# An antibody at the strands and loops of FliK

This antibody Fv covers a patch of FliK, a flagellar hook-length control protein from an unclassified Geomicrobium, where strands meet serine-rich loops and a short helical stretch. The heavy chain lies along the strands, and both chains reach the loops. Every structure and binding outcome here comes from computation, not experiment.

Target, possibly a single domain of the protein: MLNYAFSVPRAGTITSISAYFSVTAALSLIGSSVTVNAQLFSSSTPNNTFTAIPGASVNLPPLTGVISLGQTLNNIVSGLSIPVTPQTRLLLVLSATSSGISLANVVEGYASAGISIS

Starting antibody: VH: QVQLVQSGGEVKKPGASVKVSCKASGYIFNNYGFSWVRQAPGQGLEWMGWIDLDIDETKYAQKVQGRVSMTIDTHTSTANMELRSLRSDDTAVYYCAKEYAIFFARGEPDYRLVWGQGTTVTVSS VL: DVVMTQSPLSLPVTLGQPASISCRSSQSLVDEFGNQLLSWFQQRPGQSPRRLIYKASTRASGVPDRFSGSGSGTDFTLKISRVEAEDVGVYYCMQNVQEPPTFGGGTKVEIK

Residues are numbered sequentially along each chain, without an antibody numbering scheme. Each step makes two substitutions in the parent, the best design so far.

## Around the rim of the interface

Step 1 combines heavy-chain Y27Q with light-chain N96Y, and predicted affinity is about the same. In CDR-H1, Y27 rests on target Q39 and F41 and hydrogen-bonds to S95, while glutamine finds no lasting partner. The new CDR-L3 tyrosine extends from target S102 to L103 and A104. Gain and loss may cancel, and the parent stays.

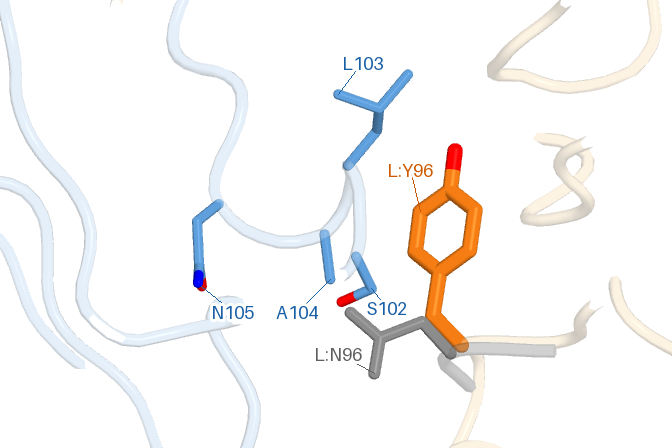
Light-chain N96Y near target S102, L103 and A104, with the old side chain gray, the new one orange and target residues blue. Here and below, any dashes link polar atoms that lie close in one sampled model; the description keeps to bonds found in a majority of the models.

Step 2 tries heavy-chain A101Y and light-chain M94Y, and computed binding goes down. In the parent, A101 of CDR-H3 pairs its backbone with target A96, and M94 of CDR-L3 touches target I101. The variant cannot be placed reliably. Either tyrosine could be too bulky, and neither is kept.

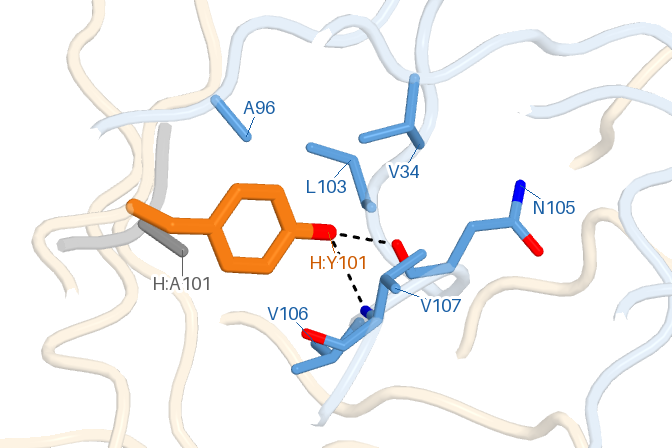
Heavy-chain A101Y near target V34, A96, L103 and V107.

With heavy-chain I28T and F104W in step 3, the predicted effect is neutral. I28 only grazes target Q39, and threonine makes no stable contact. In CDR-H3, tryptophan leans on target M1 just as phenylalanine does, so the larger ring seems to add little. The parent is unchanged.

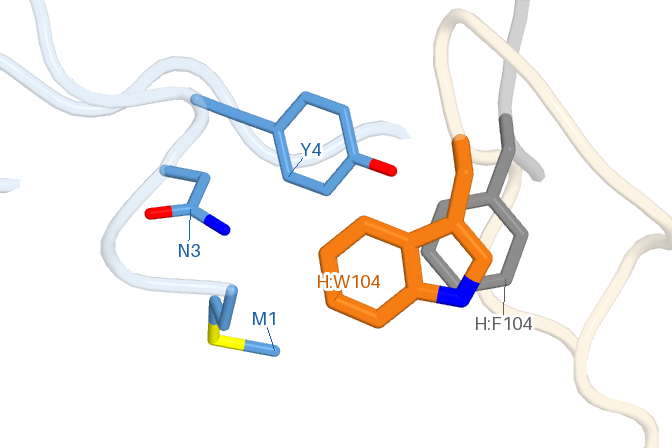
Heavy-chain F104W beside target M1, N3 and Y4.

Heavy-chain N30T and N31D, in step 4, also leave computed binding about level. These CDR-H1 positions give up a faint brush with target N37, S57 and N59 and a contact with T97, while heavy-chain D54 settles against target T35. Neither asparagine looks essential here, but the pair is not adopted.

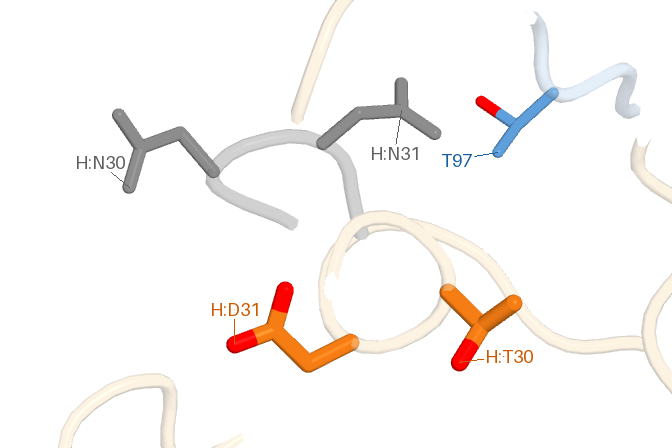
Heavy-chain N30T and N31D near target T97, with the old binder laid onto the new pose.

## CDR-H2 and the target's helical stretch

Step 5 brings heavy-chain W50Q and Y111W, and predicted affinity is much higher. In CDR-H3, W111 keeps the tyrosine's hydrogen bond to the target V107 backbone and spreads over V34, A96, S98 and V106 as well. In CDR-H2, Q50 only skims target G31, S32 and S99, where the tryptophan sits snugly. Burying a larger ring among valines is a plausible source of the gain, though the substitutions are not tested separately. This becomes the parent.

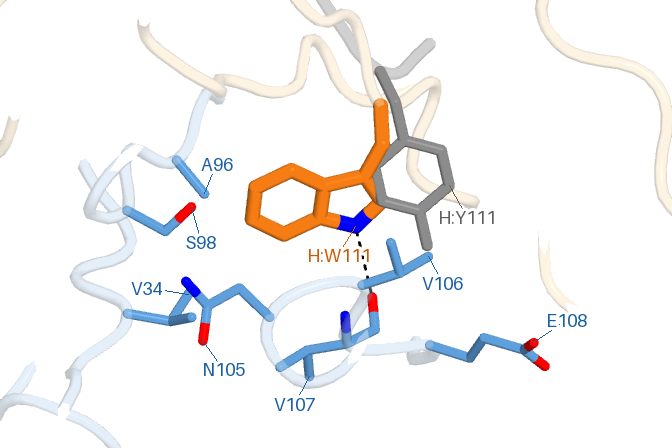
Heavy-chain Y111W among target V34, A96, S98, V106 and V107.

In step 6, heavy-chain D54N and E108K are expected to enhance affinity. N54 preserves the aspartate's hydrogen bond to target T35, and CDR-H3 position 108 has no consistent contact before or after. The pair removes negative charge, but the contacts do not explain the gain. Both carry forward.

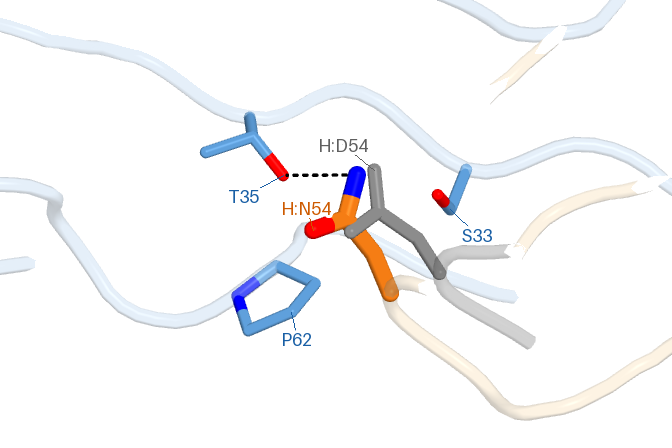
Heavy-chain D54N near target S33, T35 and P62.

## CDR-H1 and the surroundings of target I101

Step 7, heavy-chain F29I with L113F, scores below the parent in predicted binding. F29 lies against target N37 and S95, whereas isoleucine touches Q39. At the end of CDR-H3, F113 keeps target I101 and adds L103, but light-chain M94 and E99 lose target S102 and I30. The larger ring may disturb the neighboring light chain. The parent stands.

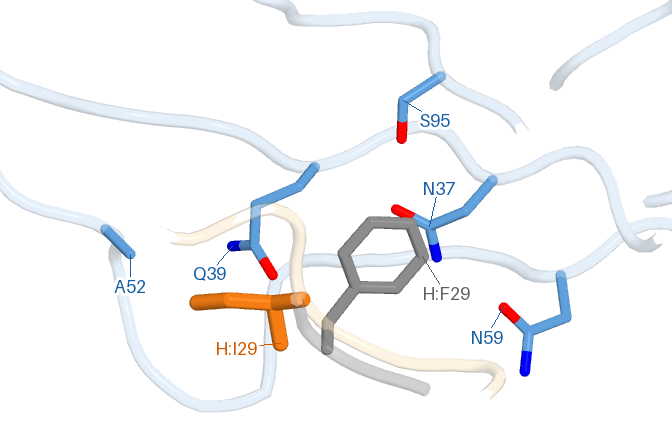
Heavy-chain F29I near target N37, Q39 and S95.

For heavy-chain S35N and L113A in step 8, computed binding goes down sharply. Both original residues touch target I101, and S35 also hydrogen-bonds to the target S99 backbone. No dependable pose emerges for the variant. Asparagine might crowd this spot, or alanine might leave a gap, and both are dropped.

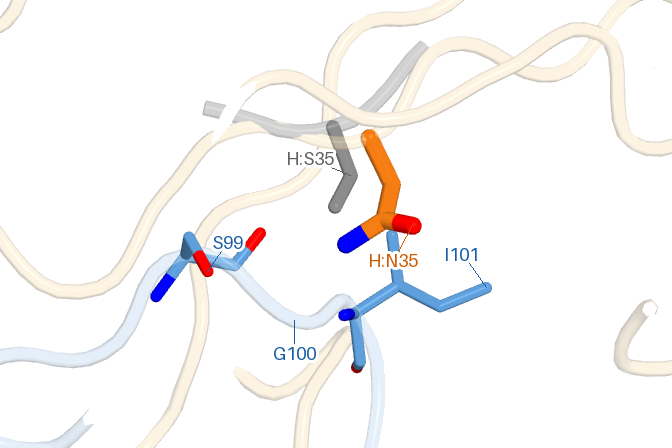
Heavy-chain S35N near target S99, G100 and I101, with the variant laid onto the earlier design's pose.

Step 9 introduces heavy-chain I28R and F104D, and the predicted effect is positive. Position 28 loses its contact with target T97, and position 104, by now without a regular partner, gains none. Elsewhere, heavy-chain N30 gains a hydrogen bond to target N59 and light-chain E99 reaches target G31, while heavy-chain F29 leaves target N37 and the salt bridge from light-chain K55 to target E108 disappears. Any benefit seems indirect. The variant is the new parent.

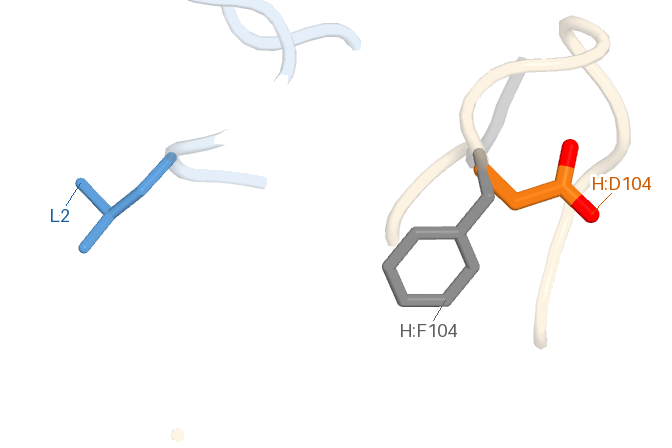
Heavy-chain F104D near target L2.

## Where the CDR loops meet the target's strands

Heavy-chain G107V and light-chain N96L make up step 10, and predicted affinity is lower. The CDR-H3 glycine pairs its backbone with target A111, a bond that valine loses, and neighboring heavy-chain K108 leaves target Y110. Light-chain L96 touches target S102 and L103 but cannot supply the asparagine's side-chain hydrogen bond to S102. Either lost bond could matter, and the parent is retained.

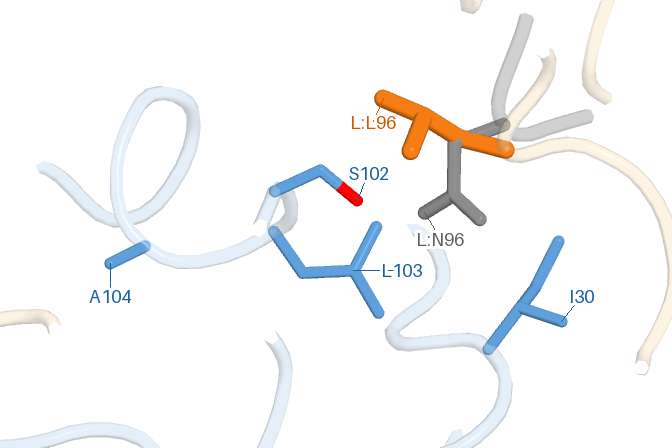
Light-chain N96L near target I30, S102, L103 and A104.

Step 11 pairs heavy-chain F29L with K108E, and computed binding goes up. Each keeps its predecessor's contact, position 29 with target T97 and position 108 with target Y110. Heavy-chain I55 shifts from target P62 toward G31 and S32, and heavy-chain A97 gains target I101 as L113 loses it, suggesting a subtle resettling. Both substitutions are kept. Since this undoes E108K from step 6, neither charge is clearly preferred there.

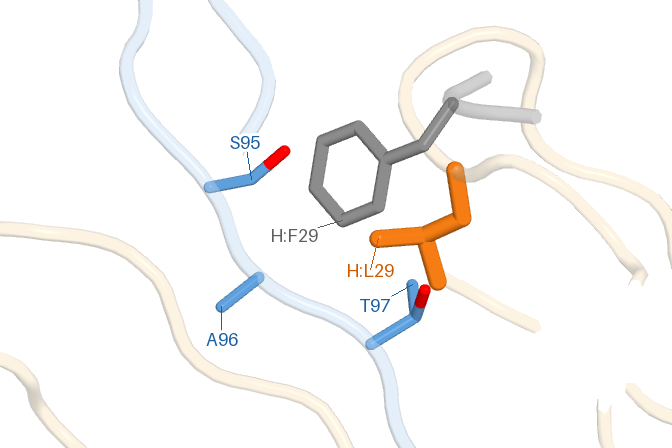
Heavy-chain F29L beside target S95, A96 and T97.

In step 12, heavy-chain F34P and I55V are expected to reduce affinity. I55 spans target G31, S32, S33 and T64, but the shorter valine reaches only T64. F34 has just a glancing contact with target S99, yet proline could reshape CDR-H1: heavy-chain Y32 gains target S33 through T35, while L29 loses target T97. The hydrogen bond from heavy-chain N54 to target T35 also goes. The parent remains.

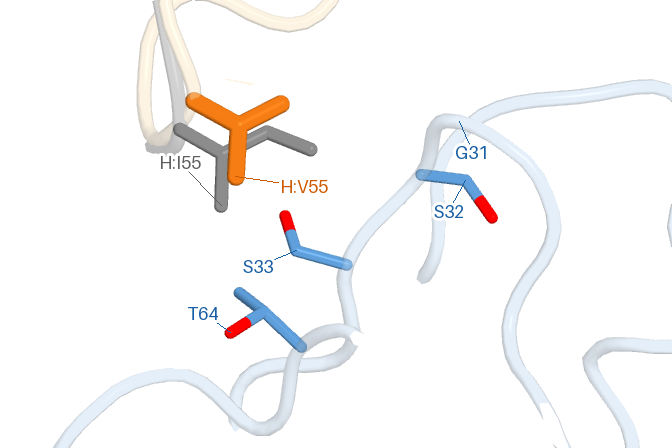
Heavy-chain I55V near target G31, S32, S33 and T64.

## The middle of CDR-H3, with CDR-L1

With heavy-chain R106T and P109N in step 13, the predicted effect is strongly negative. Position 106 stays at the fringe of target Y110. N109 actually makes more contact than proline, touching target E108 and hydrogen-bonding to the G109 backbone, although heavy-chain I55 slips off target G31 and S32. These contacts hardly explain so large a drop; proline may help hold the loop's shape. The pair is discarded.

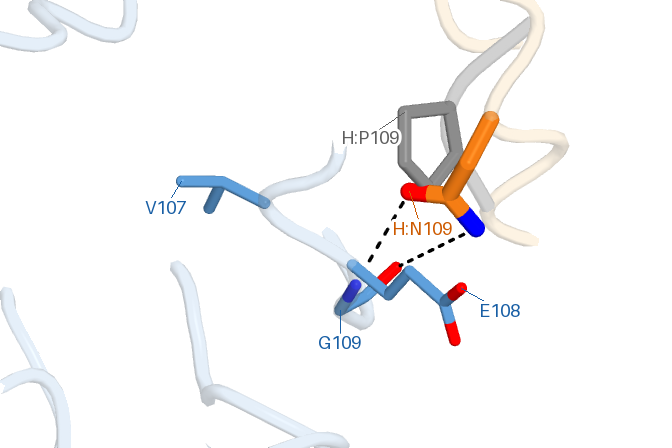
Heavy-chain P109N beside target V107, E108 and G109.

Step 14, heavy-chain F103L with light-chain F33A, scores far below the parent in computed binding. F103 nestles among target F21, V36, L94, S95, A96 and A111. Leucine keeps the backbone bond to L94 but misses V36 and A96. In CDR-L1, F33 covers target A26, L27, S28 and V66, while alanine reaches only A26. Both changes probably leave hydrophobic surface uncovered, and neither is adopted.

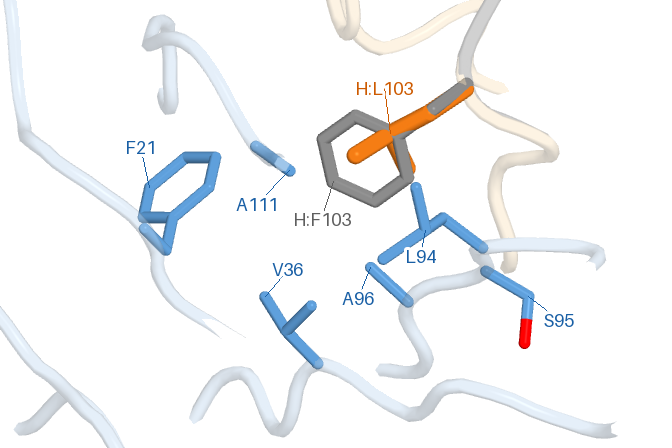
Heavy-chain F103L among target F21, V36, L94, S95, A96 and A111.

For heavy-chain R106Q and G107L in step 15, predicted affinity is much lower. Q106 remains marginal at target Y110. Unlike the earlier valine, L107 keeps the backbone bond to target A111 and adds side-chain contact, so losing that bond cannot explain both results. In CDR-H2, D52 loses its bond to the target S33 backbone. Glycine's flexibility may matter, as may R106, which is also replaced in step 13. The parent holds.

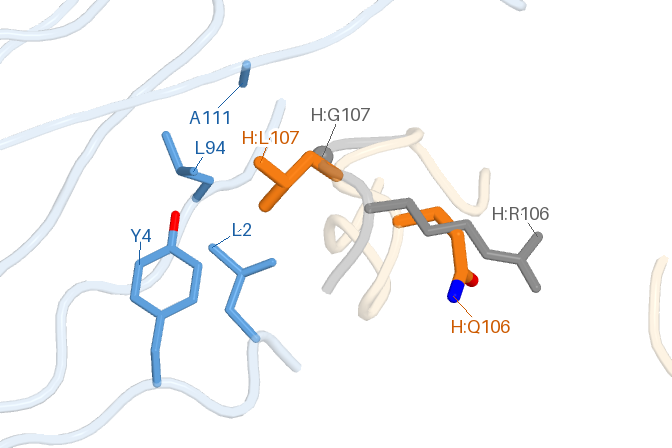
Heavy-chain G107L and R106Q near target L2, Y4, L94 and A111.

Step 16 combines heavy-chain F103L with light-chain F33I, and computed binding goes down steeply. I33 retains target A26, L27 and S28, trading V66 for V106. The pose shifts, however, and heavy-chain L103 loses target F21, A96 and A111 while picking up L2. Suspicion falls on F103L, shared with step 14, but light-chain F33 also loses its ring both times. Neither substitution is kept.

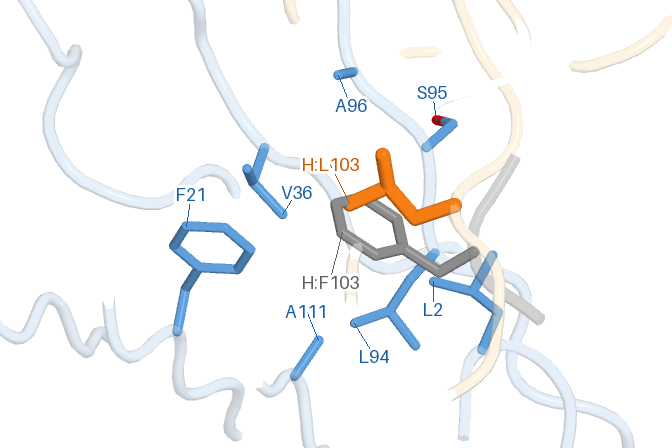
Heavy-chain F103L near target L2, F21, V36, L94 and A111.

## What this FliK surface asks of a binder

The best design is the one from step 11, carrying heavy-chain I28R, F29L, W50Q, D54N, F104D and Y111W. Its predicted affinity is far higher than the starting antibody's, and its interface is modelled with confidence.

Final antibody: VH: QVQLVQSGGEVKKPGASVKVSCKASGYRLNNYGFSWVRQAPGQGLEWMGQIDLNIDETKYAQKVQGRVSMTIDTHTSTANMELRSLRSDDTAVYYCAKEYAIFDARGEPDWRLVWGQGTTVTVSS VL: DVVMTQSPLSLPVTLGQPASISCRSSQSLVDEFGNQLLSWFQQRPGQSPRRLIYKASTRASGVPDRFSGSGSGTDFTLKISRVEAEDVGVYYCMQNVQEPPTFGGGTKVEIK

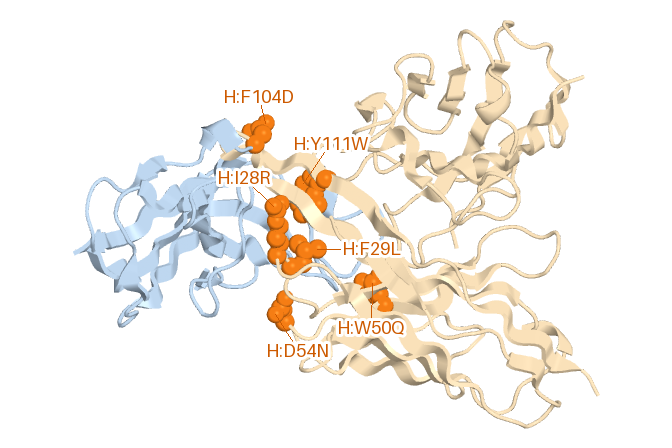
The final complex, with the target pale blue, the binder pale orange and side chains that differ from the start as orange spheres.

The predictions favor aromatic rings on the target's hydrophobic patches: heavy-chain F103 by target F21 and L94, heavy-chain W111 by target V34 and V107, and light-chain F33 by target L27 and V66. They also favor a CDR-H3 whose backbone bonds to the target through heavy-chain E99, A101, F103 and G107.

At the target's loops, the favored design uses compact polar groups, with heavy-chain S35, Q50, D52 and N54 and light-chain N96 making hydrogen bonds. Heavy-chain I55 and light-chain M94 add aliphatic contact. Heavy-chain positions 28, 104 and 108 accept charged residues.

Because substitutions come in pairs, the cautions are provisional. The predictions argue against shrinking the aromatic anchors, adding bulk at heavy-chain A101 or around target I101, and replacing heavy-chain R106, G107 or P109, even when the replacement makes extra contact.